# Tuning a minibinder against a mycothiol-dependent maleylpyruvate isomerase domain

The target is a mycothiol-dependent maleylpyruvate isomerase metal-binding domain-containing protein from Actinomycetes, possibly just one domain of it: MESDHRKQLLAGVLRTMQGVVDGMGPDDLGRVTPCAEYDVRRLVEHIVGWQQVFAASAAGLEPPLADGSPTYVASEDVSVDQRAASLALLESLESAGPTLTMPYRGETPTSVLVDELIAESVIHTWDLATSLGLEIAFEHEAVAVAHVGLTALLGESFAAEGFAQQSGPASGGDLVALLRRSGRSPVGESWHDHAGDEQIGRGSAPA

The starting design is an 81-residue minibinder: RAGILEKFEYHGRLPEYDQAYLRRVEARYADDLERMLAEMRIALRGMIDFIGGLDPEMPIRVNLRAALPEVEAALAEVRRQ

The two are predicted to dock like this:
Amino acid sequence: MESDHRKQLLAGVLRTMQGVVDGMGPDDLGRVTPCAEYDVRRLVEHIVGWQQVFAASAAGLEPPLADGSPTYVASEDVSVDQRAASLALLESLESAGPTLTMPYRGETPTSVLVDELIAESVIHTWDLATSLGLEIAFEHEAVAVAHVGLTALLGESFAAEGFAQQSGPASGGDLVALLRRSGRSPVGESWHDHAGDEQIGRGSAPA
Amino acid sequence: RAGILEKFEYHGRLPEYDQAYLRRVEARYADDLERMLAEMRIALRGMIDFIGGLDPEMPIRVNLRAALPEVEAALAEVRRQ
Repeated sequence: MESDHRKQLLAGVLRTMQGVVDGMGPDDLGRVTPCAEYDVRRLVEHIVGWQQVFAASAAGLEPPLADGSPTYVASEDVSVDQRAASLALLESLESAGPTLTMPYRGETPTSVLVDELIAESVIHTWDLATSLGLEIAFEHEAVAVAHVGLTALLGESFAAEGFAQQSGPASGGDLVALLRRSGRSPVGESWHDHAGDEQIGRGSAPA
Repeated sequence: RAGILEKFEYHGRLPEYDQAYLRRVEARYADDLERMLAEMRIALRGMIDFIGGLDPEMPIRVNLRAALPEVEAALAEVRRQ
């Protein structure tokens, strides 16, 4: 399909992400997230680190990796870092060829990477927004492409077992379904009670 | 591979040059295997990191985390050569 359109969808998701990160203060970095293994600081380092890696890879440059993991460490101003990384990523993807050498997968069609980045960016933007008590929205088409990207990340098992791995039927344009496929419990589900999140004072998750 | 080398030795003592060549071939195979395993280790670590935001109990995450120590053990074994 049209690679320029997918890149525009990615750009829109990254603008929403930047809006969420712009709303963060230093005291927010210690908050828990829906990701069991990441607080806000670690999630931002994960997001920005991989944006930097893919920007370098798409530009044909040595990616900033140490032993397979991104080297980015949160600065005093993560909003500036995230903005710079996302702009570099978008610029690099504009001039990228039809395939890229991926740090974790080798040669990969650029369209597959873009779809995967849309999936990661939608899901993690939701994670950050949830941690901060913010509401966010994504275009229906971006969520539909995120479903395609998540199938790619999950390693092609979607057609065989994808519907059986979810509670309830999957929908290509449904954000709730996407989040559930990724292991989240959105929309007033009891993840707040079961996650042990000390920062959940009022249950202000996405409802 | 051992079979091919044994045929050369069976018909008489190999010249010193030919023995040196065969040792270089063996070293290249060992180097290629070490390089492949090192690359696999890095690829596994990168993929584990990249999808680290997904549910830790997802089969792909469980499988990748289980594969990593197997590759590391194989790499350590090759390096003990």

The binder's second helix lies against the target's aromatic Trp50, Phe54 and Tyr104, with salt bridges to the target's Asp67. The following loop and the start of the third helix cover the target's Leu150 and Leu154 and make polar contacts with its Glu37, Ser182 and Arg184.

Each design adds mutations to the template, the best design so far. Nothing here has been tested experimentally: structures and outcomes alike are model predictions.

## Valine in place of Phe50, tryptophan in place of Ile60

Relative to the template, these mutations make a poorer predicted binder. On the second helix, Phe50 rests against the target's Trp50, Phe54 and Leu153, and its backbone hydrogen-bonds to the target's His46. Valine keeps the aromatic neighbours and adds the target's Tyr104, but loses the leucine and histidine. On the third helix, tryptophan extends position 60's reach from the target's Leu154 to Leu153. Either mutation could be responsible, and both are dropped.

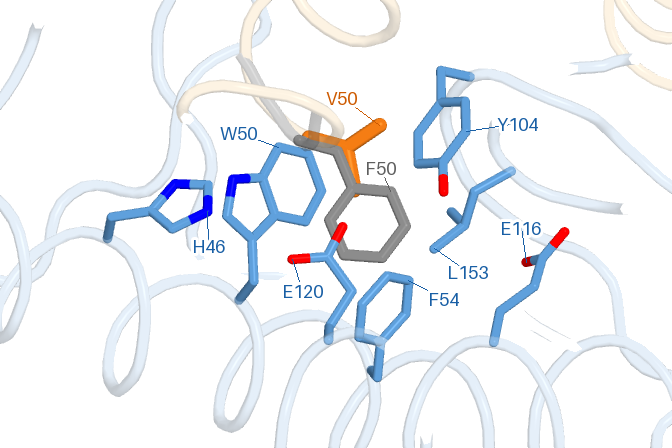
Valine in place of Phe50, with the old side chain gray, the new one orange, and target residues including Trp50, Phe54 and Leu153 blue. The close-ups each come from a single predicted structure, whose polar contacts are dashed; some don't hold up in repeat predictions, and the text doesn't count them.

## Arginine in place of Gly52, asparagine in place of Asp55

With this pair, the binder ends up binding far worse in the prediction. Both sit in the loop after the second helix, where Gly52 grazes the target's Glu37, Tyr38 and His46, and Asp55 bonds backbone to backbone with the target's Ser182. The mutant cannot be placed reliably on the target, so there are no new contacts to explain the loss. The template stays.

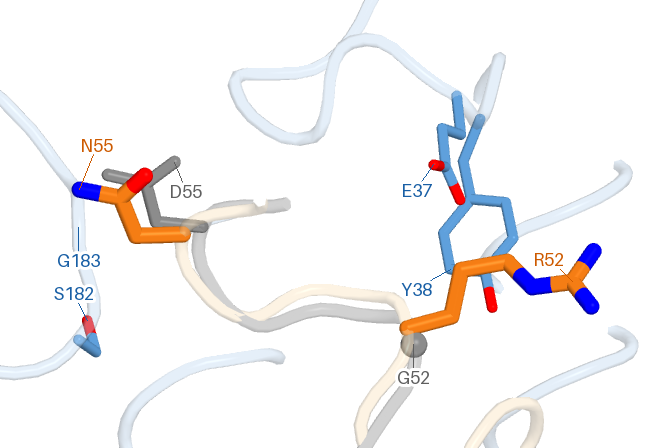
Arginine in place of Gly52 and asparagine in place of Asp55, with the target's Glu37, Tyr38, Ser182 and Gly183.

## Lysine in place of Arg45, valine in place of Leu54

Predicted binding stays about level with these mutations. Lysine preserves the second helix's salt bridge from position 45 to the target's Asp67, though not arginine's hydrogen bond to that residue's backbone. In the loop, valine trades the target's Leu150 for Leu154. Keeping charge and hydrophobicity may be enough here, but neither mutation is adopted.

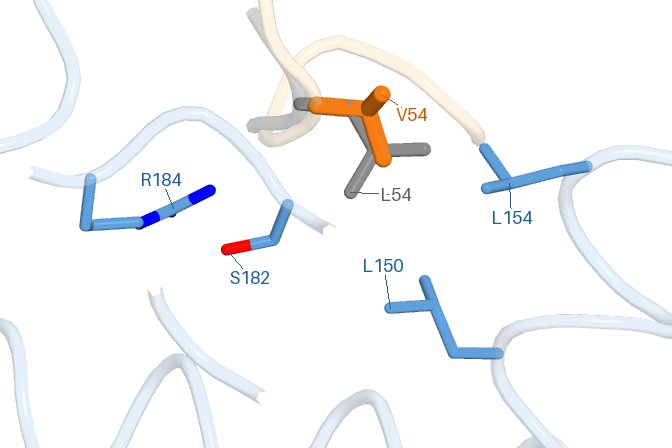
Valine in place of Leu54, near the target's Leu150 and Leu154.

## Threonine in place of Ile42, methionine in place of Phe50, leucine in place of Arg61

If these mutations go ahead, the template is predicted to remain the better binder by far. Position 42 only skims the target's Asp67 and Gly68, before and after. Methionine keeps the target's Trp50 and Phe54 but loses its His46 and Leu153. Uncharged leucine gives up Arg61's salt bridge to the target's Glu37. The binder's Arg65 takes over that partner without rescuing the design.

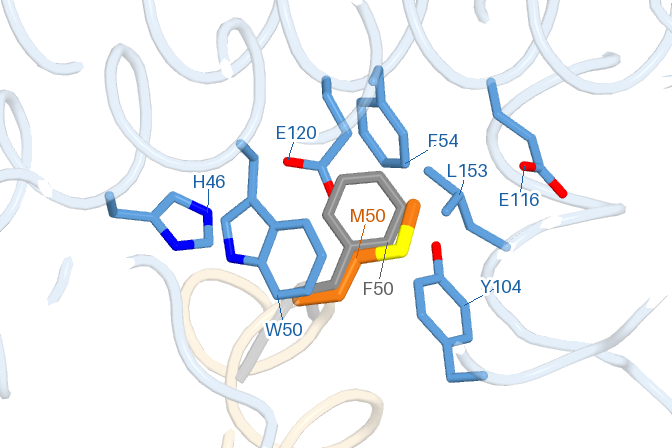
Methionine in place of Phe50, among the target's His46, Trp50, Phe54 and Leu153.

## Tyrosine in place of Gly52, histidine in place of Arg61

Relative to the template, this pair makes a much poorer predicted binder. Tyrosine lies against the target's Glu37 and Tyr38 and hydrogen-bonds to the glutamate, while histidine finds no lasting partner. The lost Arg61 salt bridge is a plausible cost, as is the loss of glycine's backbone freedom.

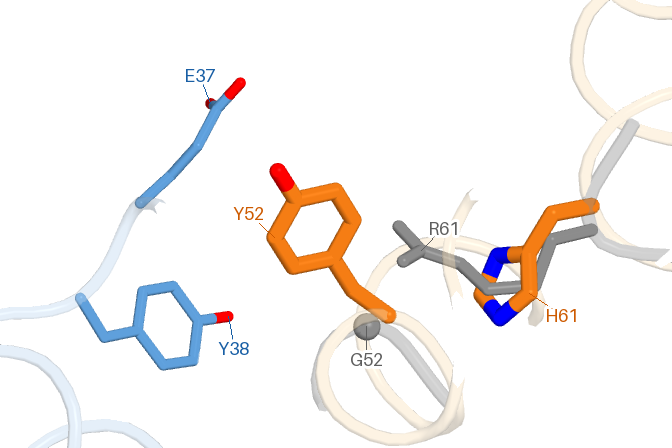
Tyrosine in place of Gly52 and histidine in place of Arg61, with the target's Glu37 and Tyr38.

## Glutamate in place of Phe50, asparagine in place of Arg61

With these mutations, the modelled binder ends up binding far worse. Glutamate forms a salt bridge with the target's Arg105, but brings a negative charge among aromatic rings and close to the target's Glu116. Asparagine leaves the target's Glu37 to the binder's Arg65, and the binder shifts position. This and the previous two rejected designs all remove Arg61, which suggests it matters, though none isolates it.

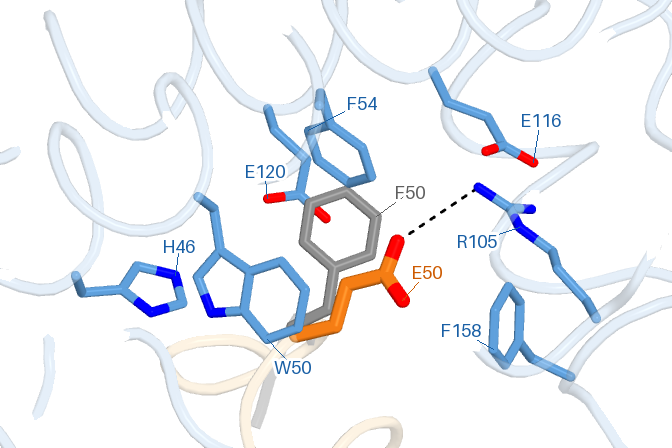
Glutamate in place of Phe50, with the target's Trp50, Phe54, Arg105 and Glu116.

## Methionine in place of Phe50, valine in place of Ile60

Predicted binding goes up with this pair, and the design becomes the template. Methionine stays against the target's Trp50 and Phe54, valine retains the target's Leu154, and the binder's Pro56 now meets the target's Ala36. The contacts do not clearly explain the gain, since methionine again loses some of phenylalanine's partners. Its presence here does suggest that the earlier methionine design suffered from its other mutations.

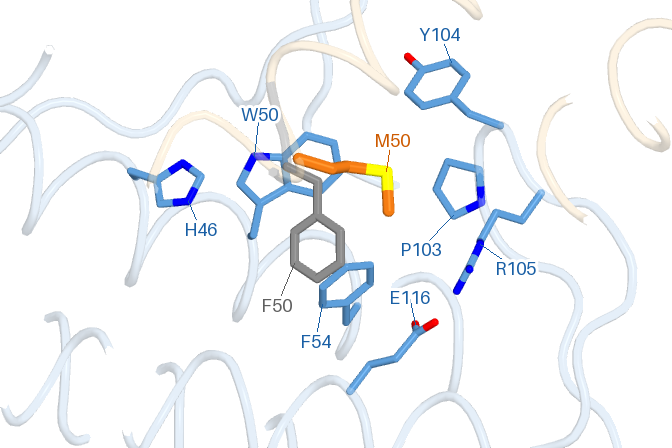
Methionine in place of Phe50, with the target's Trp50, Phe54, Pro103 and Tyr104.

## Tyrosine in place of Ile42, histidine in place of Asp49, tryptophan in place of Met50

If these second-helix mutations go ahead, the template is expected to remain the better binder. Position 42 moves from the target's Tyr104 to its Asp67 and Gly68. Tryptophan reaches widely, hydrogen-bonding to the target's Tyr104 and Glu116. Histidine touches the target's Trp50 and Ser69 but loses aspartate's hydrogen bonds to them, and the binder's Val60 leaves the target's Leu154. Those losses may outweigh the added contact.

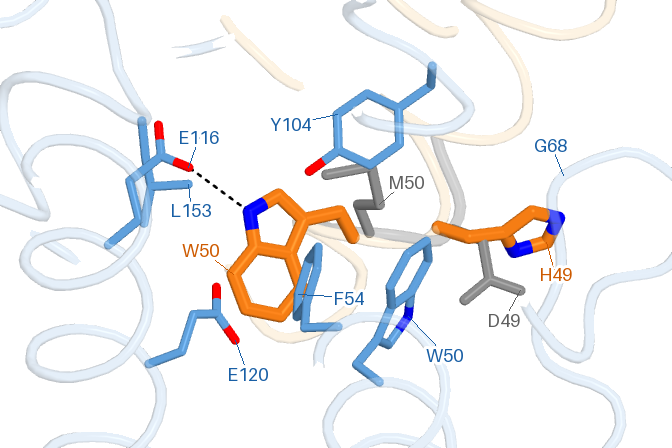
Tryptophan in place of Met50 and histidine in place of Asp49, with the target's Trp50, Phe54, Tyr104 and Glu116.

## Phenylalanine in place of Gly52, histidine in place of Met58, leucine in place of Val60

Relative to the template, these mutations make a poorer predicted binder, and they are dropped. Phenylalanine nestles against the target's Cys35, Tyr38, Leu43 and His46. Histidine and leucine keep the target's Leu154 and add its Phe163 and Phe158, respectively. However, the binder's Asp55 loses its backbone bond to the target's Ser182, hinting that the extra bulk displaces the loop.

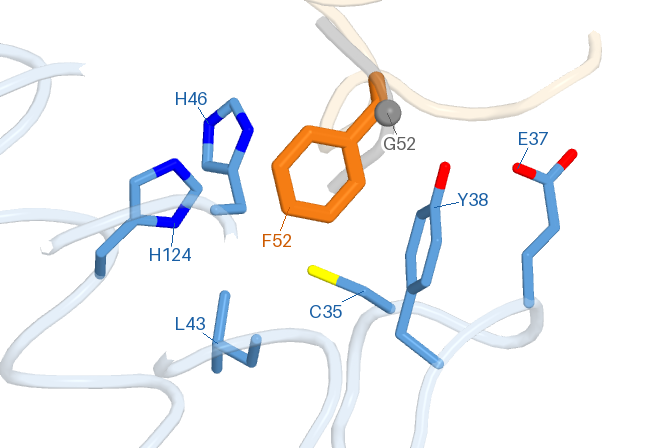
Phenylalanine in place of Gly52, beside the target's Cys35, Tyr38, Leu43 and His46.

## Histidine in place of Tyr21, lysine in place of Arg45

As for this pair, the binder ends up with weaker predicted binding, so the template stands. On the first helix, Tyr21 covers the target's Tyr104, Arg105 and Gly106. The smaller histidine holds none of them, and the binder's Pro15 and Tyr17 lose contacts too. Lysine still pairs with the target's Asp67 and was tolerated earlier, making position 21 the likelier cause.

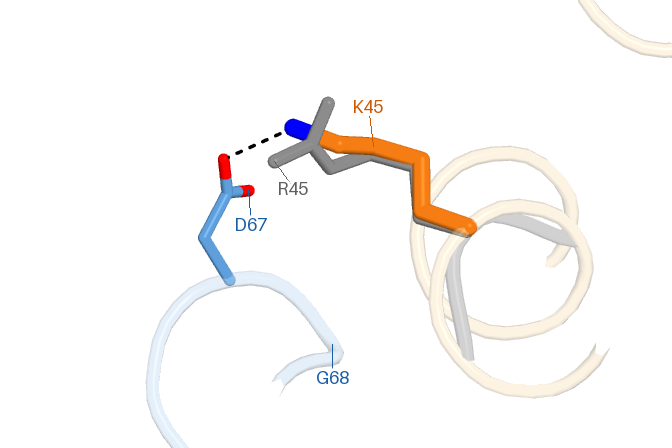
Lysine in place of Arg45, with the target's Asp67 and Gly68.

## Tryptophan in place of Arg24, asparagine in place of Gly53

Predicted binding goes down sharply with these mutations, and neither is kept. In the template, Arg24 on the first helix hydrogen-bonds to the backbone of the target's Arg105, while the loop backbone at Gly53 bonds to the target's Arg184. No dependable bound arrangement emerges for the mutant, so the cause remains open.

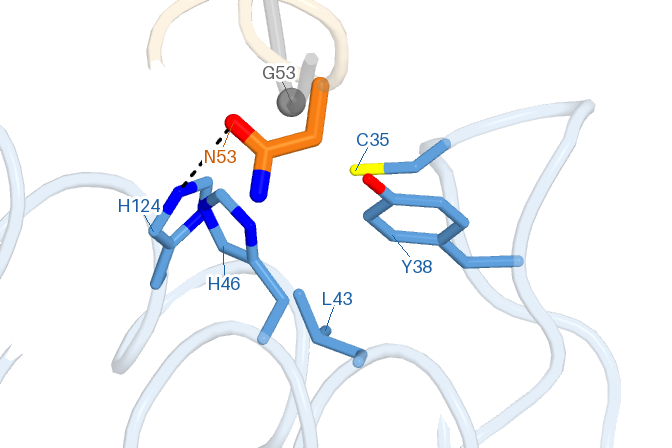
Asparagine in place of Gly53, with the target's Cys35, Tyr38, His46 and His124.

## Asparagine in place of Ile51, proline in place of Gly52, phenylalanine in place of Leu54

If these mutations go ahead, the template is predicted to stay the better binder. Position 51 remains in only faint contact. Proline leans on the target's Tyr38 and His46, and phenylalanine meets the target's Leu150 and Ser182 more fully than leucine does. Yet the binder's Asp55 again loses its backbone bond, so loop shape may matter more than added packing.

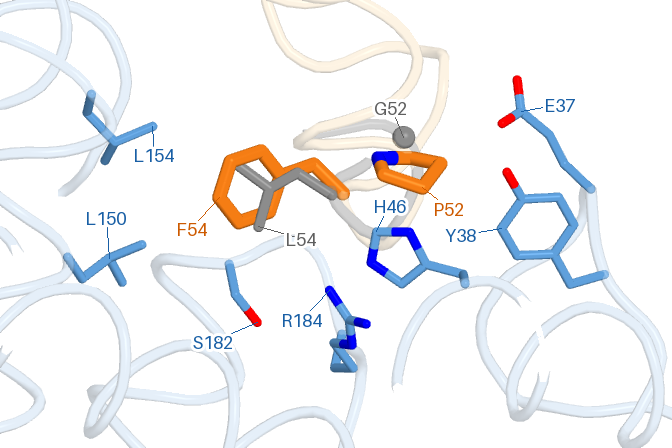
Phenylalanine in place of Leu54 and proline in place of Gly52, with the target's Tyr38, His46, Leu150 and Ser182.

## Methionine in place of Asp49, tyrosine in place of Met50, tryptophan in place of Gly52

Relative to the template, this set makes a poorer predicted binder and is discarded. Tyrosine adds the target's Glu120 and Leu153 to position 50's partners, and tryptophan engages the target's Glu37 and Tyr38. Methionine forfeits aspartate's hydrogen bonds to the target's Trp50 and Ser69. Losing Asp49, Gly52 or both could account for the decline.

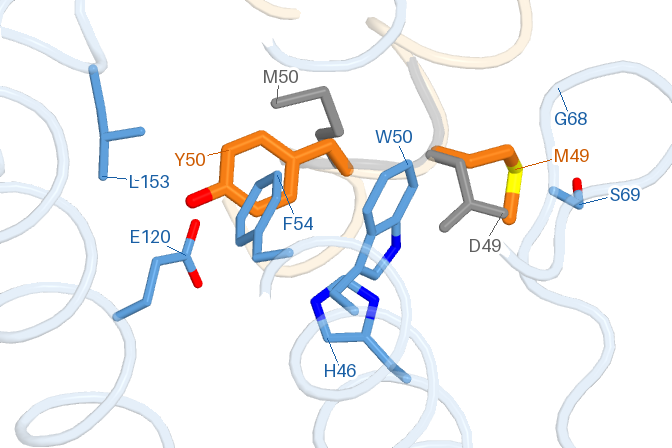
Tyrosine in place of Met50 and methionine in place of Asp49, with the target's Trp50, Phe54, Ser69 and Leu153.

## Arginine in place of Ile51, alanine in place of Met58, alanine in place of Pro69

With these mutations, the binder ends up binding better in the prediction and becomes the template. At the end of the second helix, arginine hydrogen-bonds to the backbone of the target's Leu153, a residue isoleucine only brushes, although it also nears the like charge of the target's Arg105. Ala58 gives up most of methionine's contact with the target's Leu154 and Ser182. Position 69 has no stable target contact either way, but removing proline may steady the third helix. No single mutation can be credited.

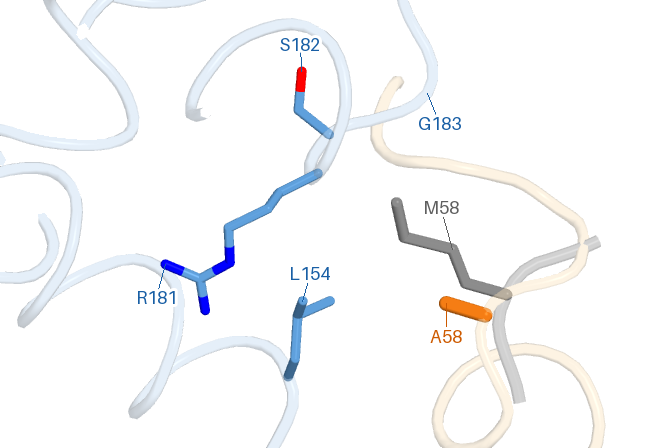
Alanine in place of Met58, near the target's Leu154 and Ser182.

## Phenylalanine in place of His11, lysine in place of Arg13

Predicted binding goes up with this pair, and both are kept. They lie in the loop before the first helix, and neither position makes lasting contact with the target before or after. The contacts therefore do not explain the gain.

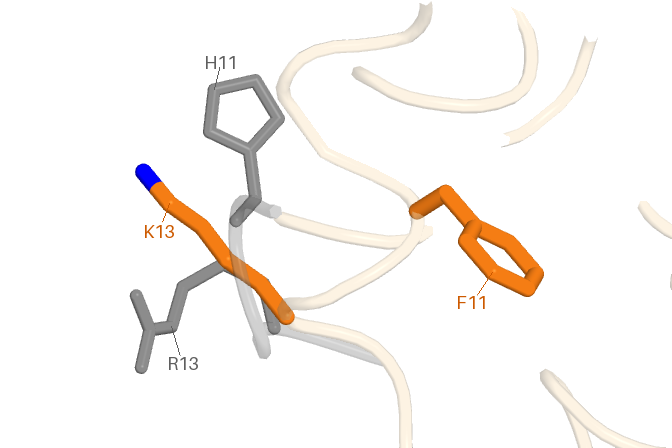
Phenylalanine in place of His11 and lysine in place of Arg13, with no target residue close enough to draw.

## What this target wants from a binder

The best design carries Phe11, Lys13, Met50, Arg51, Ala58, Val60 and Ala69. It is predicted to bind far better than the starting design, with a confidently modelled interface.

Its sequence is: RAGILEKFEYFGKLPEYDQAYLRRVEARYADDLERMLAEMRIALRGMIDMRGGLDPEAPVRVNLRAALAEVEAALAEVRRQ

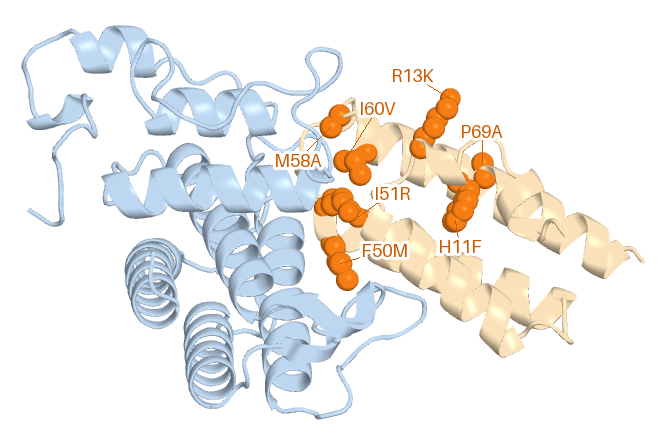
The whole final complex, with the target pale blue, the binder pale orange, and side chains that differ from the start as orange spheres.

The predictions favor a second helix with positive side chains at 41 and 45 for the target's Asp67, aspartate at 49 for the target's Trp50 and Ser69, and hydrophobic residues at 42, 47 and 50 around the target's Tyr104. Methionine suits position 50, whereas designs with valine, glutamate, tryptophan or tyrosine there fare worse. Arginine at 51 can reach the target's backbone.

On either side, they favor the binder's Tyr17, Tyr21 and Arg24 around the target's Arg105, modest aliphatic residues at 54 and 60 for the target's Leu150 and Leu154, and arginine at 61 for the target's Glu37.

Because the mutations come in groups, these preferences are inferences. Still, every design that replaces the binder's Asp49, Gly52, Gly53 or Arg61, or breaks the backbone bond from Asp55 to the target's Ser182, has weaker predicted binding. The predictions favor keeping those polar links and leaving the loop's glycines alone, even where a larger side chain would touch more of the target.